# Reviewing antibody substitutions against ribosomal protein bS6

The site on small ribosomal subunit protein bS6, from Campylobacter jejuni subsp. jejuni serotype O:2, poses a mixed chemical problem. Its strands and a neighboring loop expose hydrophobic side chains among lysines, arginines and a glutamate. A binder that covers this surface must also accommodate charged groups that are costly to take out of water.

Target sequence: MKHYEVLFILKPTLTEEEVNTKLEFVKEVLTKNSAEIETVVPMGTRKLAYKIKKYERGTYFVIYFKAPTNLIAELERVLRITEEVIRFLIVKYENKKEIAAWEKLSHGIKQSKKEIKPLDAPEIQ

Starting antibody Fv: VH: QVQLVQSGAEVKKPGASVKVSCKAFGYYIRYTTIHWVRQAPGQGLEWVGWILVPFGDTKYAQKFQGRVTMTRDTSISTAYMELSRLRSDDTAVYYCARTGLSDYHNALDVWGQGTMVTVSS VL: DIQMTQSPSSVSASVGDRVTIACRASQDISDDLNWYQQRPGKAPQLLIYAADNLESGVPSRFSGSGSGTDFTLTINSLQPEDFATYYCQQDYDERYTFGGGTKLEIK

Computed backbone of the complex, before any changes:
Amino acid sequence: MKHYEVLFILKPTLTEEEVNTKLEFVKEVLTKNSAEIETVVPMGTRKLAYKIKKYERGTYFVIYFKAPTNLIAELERVLRITEEVIRFLIVKYENKKEIAAWEKLSHGIKQSKKEIKPLDAPEIQ
Amino acid sequence: QVQLVQSGAEVKKPGASVKVSCKAFGYYIRYTTIHWVRQAPGQGLEWVGWILVPFGDTKYAQKFQGRVTMTRDTSISTAYMELSRLRSDDTAVYYCARTGLSDYHNALDVWGQGTMVTVSS
Amino acid sequence: DIQMTQSPSSVSASVGDRVTIACRASQDISDDLNWYQQRPGKAPQLLIYAADNLESGVPSRFSGSGSGTDFTLTINSLQPEDFATYYCQQDYDERYTFGGGTKLEIK
Repeated sequence: MKHYEVLFILKPTLTEEEVNTKLEFVKEVLTKNSAEIETVVPMGTRKLAYKIKKYERGTYFVIYFKAPTNLIAELERVLRITEEVIRFLIVKYENKKEIAAWEKLSHGIKQSKKEIKPLDAPEIQ
Repeated sequence: QVQLVQSGAEVKKPGASVKVSCKAFGYYIRYTTIHWVRQAPGQGLEWVGWILVPFGDTKYAQKFQGRVTMTRDTSISTAYMELSRLRSDDTAVYYCARTGLSDYHNALDVWGQGTMVTVSS
Repeated sequence: DIQMTQSPSSVSASVGDRVTIACRASQDISDDLNWYQQRPGKAPQLLIYAADNLESGVPSRFSGSGSGTDFTLTINSLQPEDFATYYCQQDYDERYTFGGGTKLEIK
């Protein structure tokens, strides 16, 4: 069992239900192939650094998991053919330093949320 | 606190290369884009390029195309900019700066302290 | 590339004054315009993002406005610490560009 991370980006045009369905699909690929999911980090819909497949935004997820190495080829294959996934990256954590980083990331990642400016709301005192 | 810390000042001769590092503290760099911006003495800010850290994609300003290479090592939370075939007009302070993953903007919300690169014969 | 033109190149004002700095883009950039403050010998700091959104920790005397091609930064009730150079910058295109800067001198 090795330590992994998958970052994947979904089309921003998906409904919340479609996003959840796709997230559960990815989790099922992992669990049916003997992966142990440590944490799922929803990172929200975000502005991209540049357009990917004509999209200016994408819905980000990170999953930290442990798996046998032979799962990774199947995960890559599935993500590559899944239309709703506009981009993905699988990272393997191998040496002692990297595994320590994985432990911190899987248990201590804070998502930065910028304060949303209320477009139409008056300031309330 | 989130912080970007850059490598120290460099003095180079024309024709040499320089590699500046930018190490992230208080977060892991993997989820951000790192930009490099330079400022010649007494001059304004000039964008050099960016690296999209998770995927390694890069974009460079046209004037630097072919002379600049941006890389990263996510295991040590560090980004790099290497500028080759240095000229005297490359003398500047080189900043790294990040965009976070944000719903609202790609502004440069955290900056390194800058690295002075002096190119002189 | 998108050219960003700032005016004026410098301005002198007194503590308590209102100061307005202009930035013009060579094409429509929607609201993809950011403002930075750079004090002498320091790295720039983000003030305003997406034309009119104040970055966390920035005093409320700073404000931004505009969209399309014409943008302004306004400083109400100027303070001594506002002595700095101000830059606009577009992130509409994947290649960022900065304005030439406006130096604010307090007298």

Numbering is sequential along each chain. Binder residues carry the prefix VH or VL, and unprefixed residues belong to the target. All structures and binding effects here, however plausible, are computed rather than measured.

In the starting model, CDR-H1 meets E5, M43 and Y64, CDR-H2 covers L7, Y50 and R87, and CDR-H3 and VL converge on K47. Each mutant is built on and compared with the reference, the best design so far.

## VH D57E and VH D103E

VH D57E and VH D103E, when placed in the starting design, shift predicted binding favorably by a large margin. VH E57 keeps the aspartate's hydrogen bond and packing with Y50 and its salt bridge with R87. VH D103 has only a backbone hydrogen bond to R57, whereas VH E103 forms a salt bridge with it and rests against T45.

Longer acids may reach these arginines more comfortably, but the pose also moves and neither substitution is tested alone. Both are carried forward.

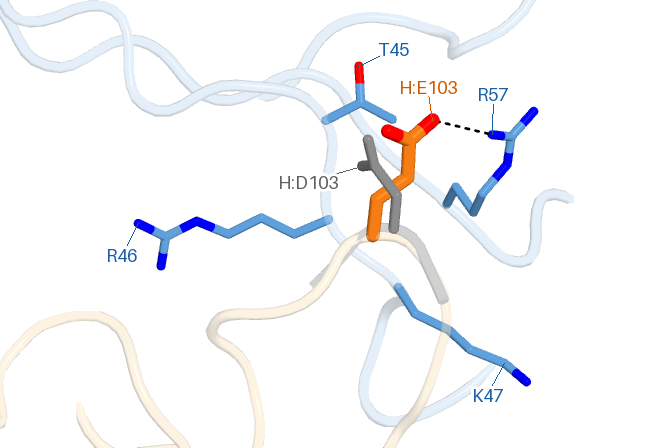
VH D103E near target T45, R46, K47 and R57, with the old binder laid onto the new pose, the old side chain gray, the new one orange and target residues blue. Only one of the repeated predictions is pictured each time, with dashes for its possible hydrogen bonds; the text counts only contacts that most of the models share.

## VL D91E

Swapping in VL D91E is predicted to leave the Fv a stronger binder. In the reference pose, VL D91 in CDR-L3 has lost its initial salt bridge with K47. Glutamate makes that bridge, probably because its extra methylene brings the carboxylate within range as the pose adjusts. This mutant becomes the reference.

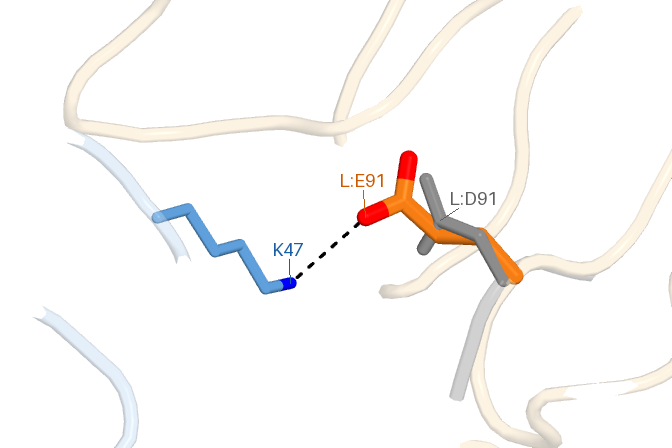
VL D91E beside target K47.

## VH T99S and VH H105S

For VH T99S with VH H105S, the computed verdict is slightly stabilizing for binding. Neither CDR-H3 position engages the target much, before or after: VH 99 has no lasting contact and VH 105 only grazes K47.

The pose shifts, bringing VH L52 against A49, VH P54 against L7 and VH S75 against K97. The smaller side chains may help indirectly by letting the Fv settle differently. Both are retained.

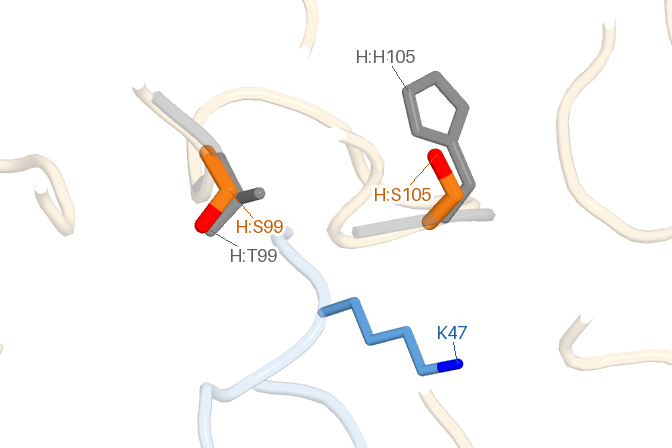
VH H105S and VH T99S with target K47.

## VL E91D

Predicted binding under VL E91D is impaired. Shortening the acid reduces its K47 salt bridge to a glancing contact. The shifted pose also loses the packing of VH L52 on A49 and a salt bridge between framework VH D73 and K97. Since the charge is unchanged, reach appears to be what matters. VL E91 stays.

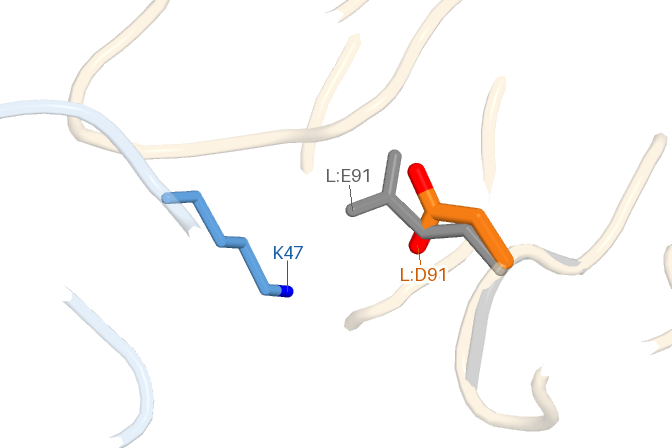
VL E91D beside target K47, with the old binder laid onto the new pose.

## VH Y28N and VH L52D

In the mutant with VH Y28N and VH L52D, modelled recognition is far poorer than in the reference. VH N28 still touches L105 and adds a hydrogen bond to Y64. VH D52 trades the leucine's contact with A49 for packing and a hydrogen bond with Y50, while VH E57 loses its own bond to that tyrosine.

Partly burying a carboxylate near another acid may cost more than the new bonds repay, although the two substitutions cannot be separated here. Neither is kept.

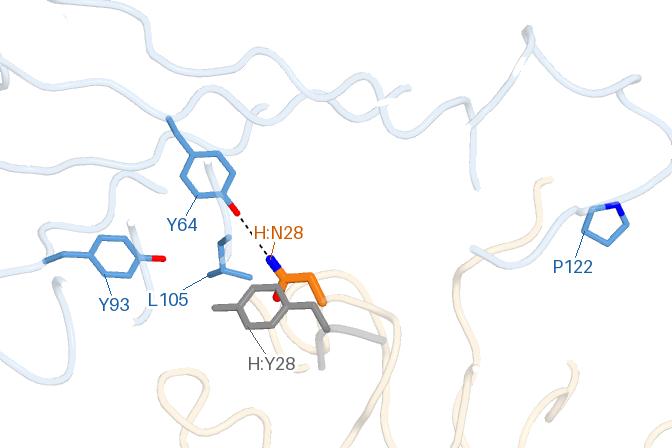
VH Y28N among target Y64, Y93, L105 and P122.

## VH Y27H

Placing VH Y27H in the reference gives a slight favorable shift in predicted binding. This CDR-H1 tyrosine only brushes E123, and the histidine has no persistent partner. As the pose moves, VH N106 gains packing on K47 and VH S75 leaves K97. These contacts do not clearly explain the gain, but the substitution is carried forward.

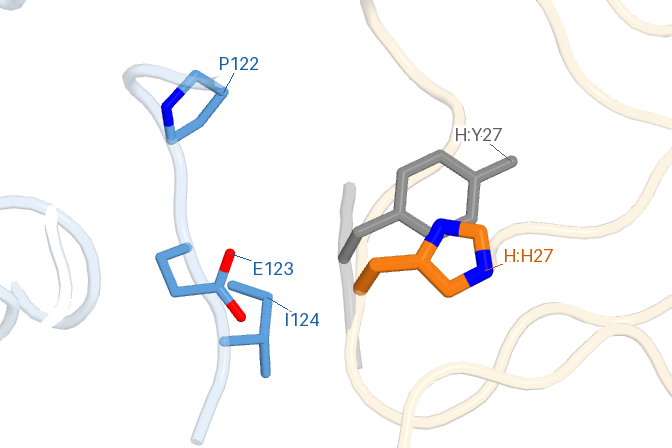
VH Y27H with target P122, E123 and I124.

## VH S102F

Swapping in VH S102F is expected to leave a weaker binder. Both residues make the same main-chain hydrogen bond with the K47 backbone, so the ring adds bulk without a steady contact of its own. Elsewhere, some contacts form, but the links from VH D73 to K97 and VH E103 to R57 disappear. Serine may simply fit this stretch of CDR-H3 better, and it stays.

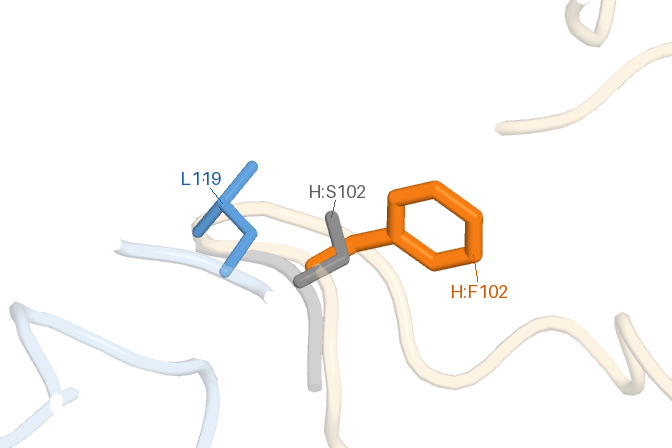
VH S102F with target L119.

## VH F55Y and VH L101R

The predicted verdict on VH F55Y with VH L101R is destabilizing for binding. VH Y55 covers L7, R87 and L89 as the phenylalanine does, but brings a hydroxyl to a largely nonpolar patch. VH L101 only skims R46 and L119, while its replacement puts a positive charge near R46. Hydroxyl burial or charge repulsion could each contribute, and both substitutions are dropped.

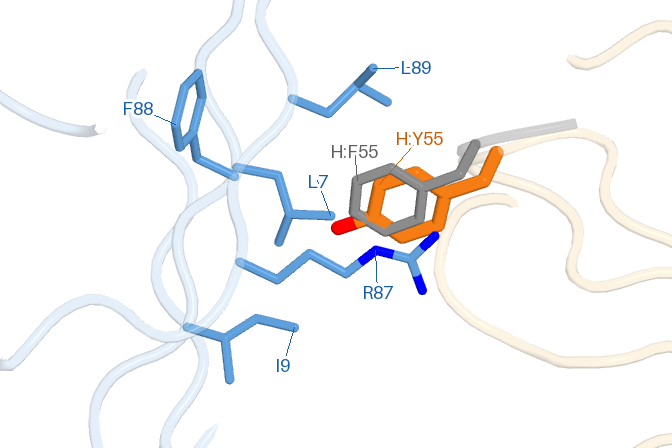
VH F55Y among target L7, I9, R87, F88 and L89.

## VH Y31W

Computed binding under VH Y31W is roughly preserved. The tyrosine hydrogen-bonds to E5 and Y64 and lies against E5, M43 and V62. Tryptophan gives up those two bonds, keeps the backbone bond to R46, and spreads across M43, V62, Y64 and L105. Broader nonpolar contact plausibly offsets the lost polar contacts. The reference keeps tyrosine.

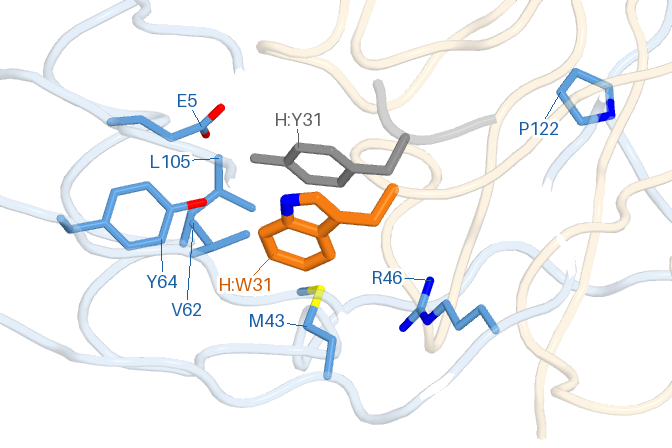
VH Y31W among target E5, M43, R46, V62, Y64 and L105.

## VH E103P

In the VH E103P mutant, predicted recognition is about equal to that of the reference. In the current pose, the glutamate touches T45 and holds R57 through a backbone hydrogen bond. Proline keeps that bond and rests against D120 instead. A carboxylate therefore seems dispensable in this setting, though the reference is unchanged.

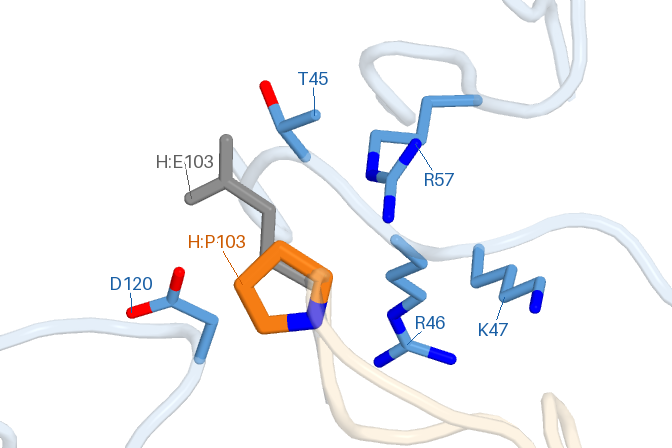
VH E103P near target T45, R46, K47, R57 and D120.

## VH Y28F and VH F55G

VH Y28F and VH F55G, when placed in the reference, produce a large unfavorable shift in modelled binding. VH F28 keeps the contact with L105 and adds L119. Glycine at VH 55 removes the ring that covers L7, R87 and L89, leaving only a faint contact with L89. Nearby, VH P54 leaves L7 and VH E57 loses its R87 salt bridge.

Uncovering this patch is the likelier cause, though neither substitution is isolated. The pair is set aside.

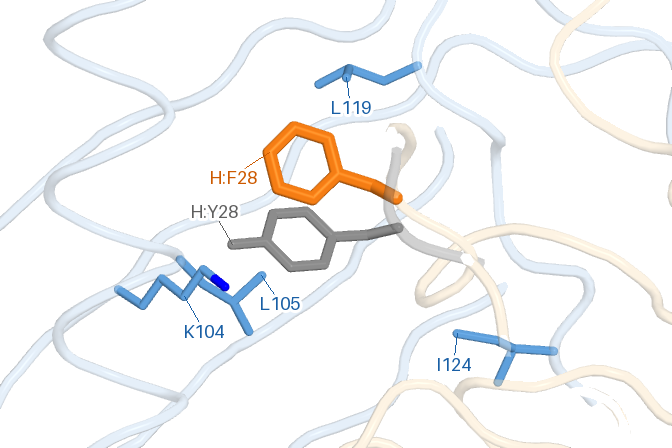
VH Y28F with target K104, L105, L119 and I124.

## VH Y28W

Swapping in VH Y28W leaves a slightly weaker binder in the prediction. The indole abandons L105 for V41, M43, R46, K117 and P118, with hydrogen bonds to the backbone of the last two. In the altered pose, VH R30 loses its bond to Y93, and VH Y31 loses its E5 packing and R46 backbone bond. The new contacts seem to come at the expense of neighboring ones, and tyrosine stays.

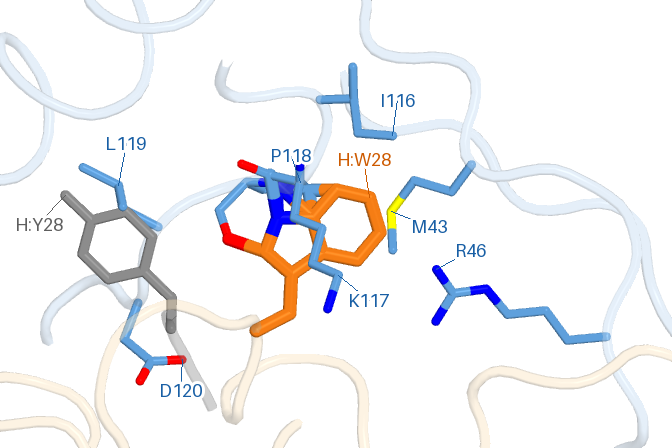
VH Y28W with target M43, R46 and the stretch from I116 to D120.

## VH W50L

For VH W50L, the modelled verdict is destabilizing for binding. The CDR-H2 tryptophan lies against target Y50, whereas leucine finds no stable contact. The pose moves, and VH E57 also stops packing against that tyrosine. A broad aromatic surface is probably needed to span the gap, so VH W50 remains.

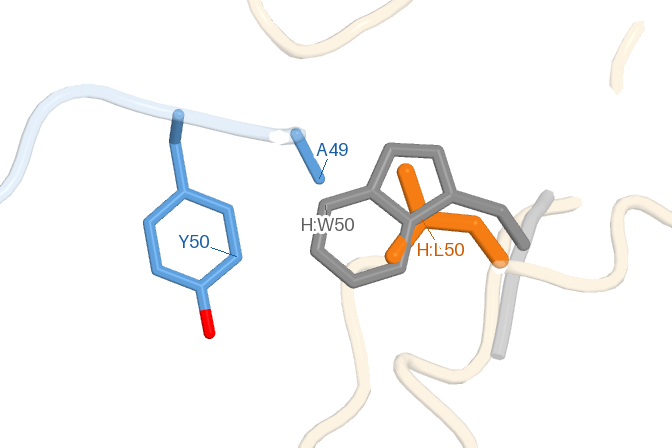
VH W50L beside target A49 and Y50.

## VH L101K

Expected binding under VH L101K is essentially preserved. Where leucine makes only marginal contact with R46 and L119, lysine lies along R46, I116 and K117. Its charge sits close to that of R46, so added packing may balance some repulsion. A positive charge is thus tolerated here, which cautions against blaming charge alone in the earlier VH L101R pair. Leucine is retained.

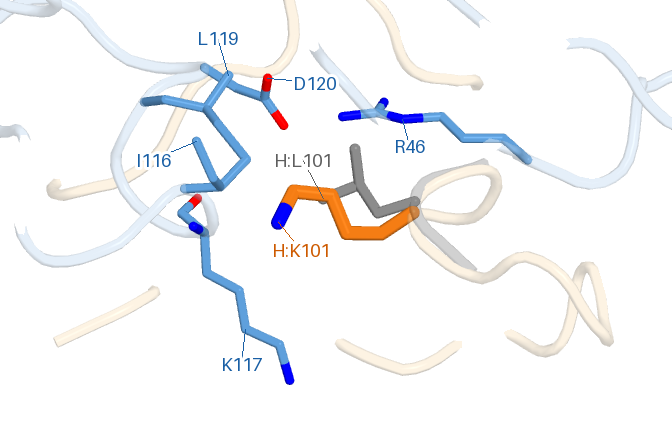
VH L101K near target R46, I116, K117, L119 and D120.

## VH L52I and VL E94V

With VH L52I and VL E94V, computed recognition roughly matches the reference. VH I52 keeps the leucine's contact with A49 and extends to Y50. VL E94 packs against Y50, whereas the valine only grazes it and A49. A small gain and a small loss may cancel, or both may be immaterial. Neither is adopted.

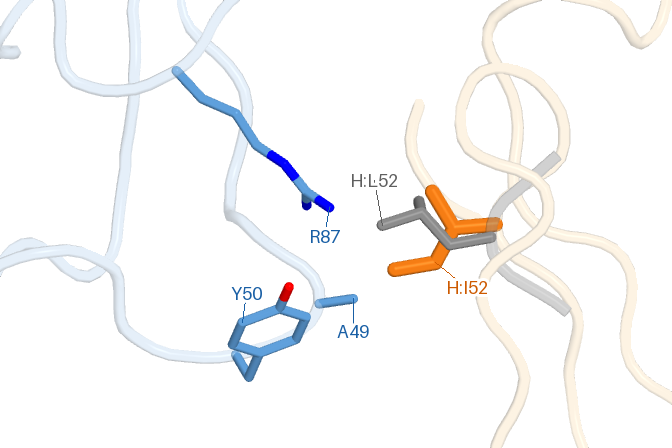
VH L52I with target A49, Y50 and R87.

## VH Y28T

VH Y28T, when placed in the reference, leaves predicted binding about where it was. Threonine still meets L105, suggesting that this helix contact needs no aromatic ring. A few contacts lapse elsewhere, including the bond from VH R30 to Y93, without evident cost. This tolerance hints that the partner substitutions drive the losses in both double mutants involving VH 28. The reference stands.

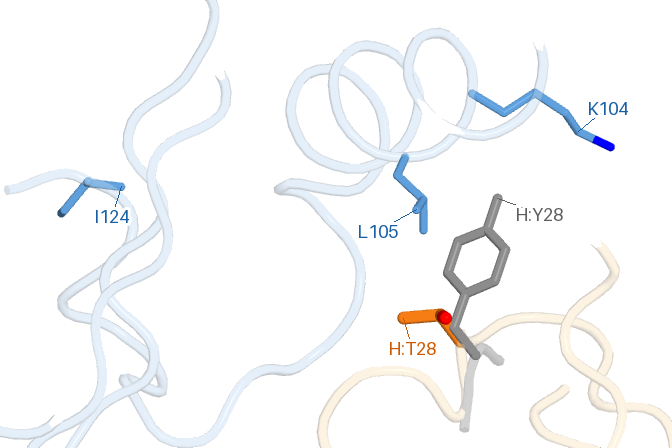
VH Y28T with target K104, L105 and I124.

## VH N106H and VL R95K

Swapping in VH N106H and VL R95K is predicted to leave a far weaker binder. VH N106 rests on K47 and hydrogen-bonds to the L48 backbone. Histidine bonds to the backbone of both and touches K47, L48 and A49, but the backbone bonds from VH Y31 to R46 and VH E103 to R57 are lost. VL 95 has no steady target contact with either side chain.

The imidazole may crowd the target loop, or the VL substitution may act indirectly; the contacts do not settle which. Neither is kept.

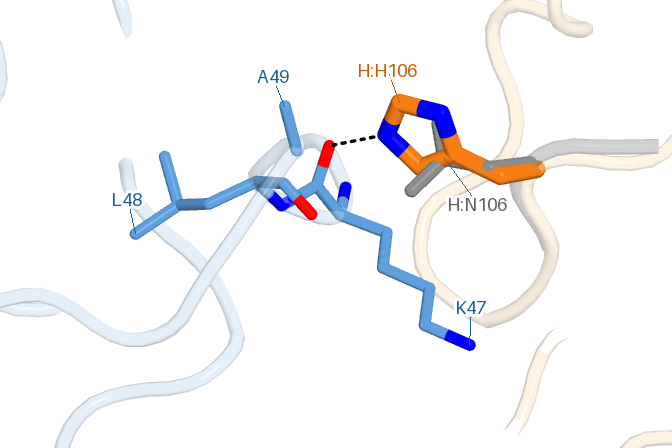
VH N106H beside target K47, L48 and A49.

## The combined substitutions

The best design overall carries VH Y27H, VH D57E, VH T99S, VH D103E, VH H105S and VL D91E. Its predicted binding ranks far above that of the start, and its interface is modelled with confidence.

Final sequence: VH: QVQLVQSGAEVKKPGASVKVSCKAFGHYIRYTTIHWVRQAPGQGLEWVGWILVPFGETKYAQKFQGRVTMTRDTSISTAYMELSRLRSDDTAVYYCARSGLSEYSNALDVWGQGTMVTVSS VL: DIQMTQSPSSVSASVGDRVTIACRASQDISDDLNWYQQRPGKAPQLLIYAADNLESGVPSRFSGSGSGTDFTLTINSLQPEDFATYYCQQEYDERYTFGGGTKLEIK

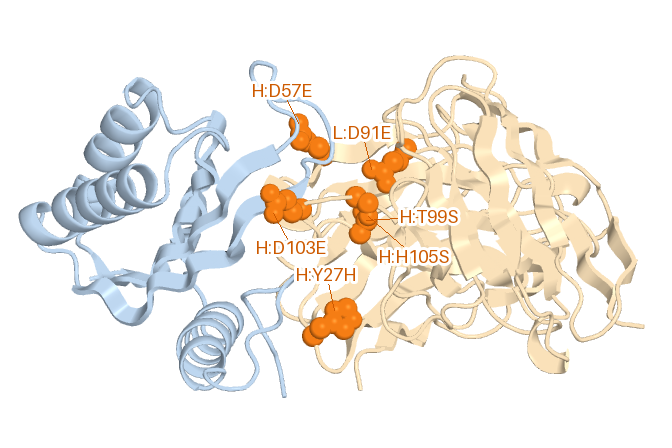
The whole final complex, with the target pale blue, the binder pale orange and side chains that differ from the start as orange spheres.

## What bS6 wants from a binder

The predictions favor aromatic cover for the nonpolar patches, bordered by acids long enough to reach the target's basic residues. In CDR-H2, that means VH W50 against Y50, VH F55 over L7, R87 and L89, an aliphatic residue at VH 52 against A49, and VH E57 linking Y50 and R87. The clearest case for length is VL 91, where glutamate outranks aspartate in both directions and joins VL D32 at K47.

They also favor a large aromatic at VH 31 over M43 and V62, and compact VH S102 and VH N106 along the backbone of K47 and L48. There is more latitude at VH 28, VH 101 and VH 103, which accept threonine, lysine and proline, respectively.

The models argue against shrinking VH W50, shortening VL E91 or adding bulk at VH 102 and, mildly, VH 28. With less certainty, because the evidence comes from pairs, they disfavor removing the VH 55 ring, placing an acid at VH 52 and enlarging VH 106. Extra contacts alone are a poor guide to predicted binding, especially when existing ones are lost in exchange.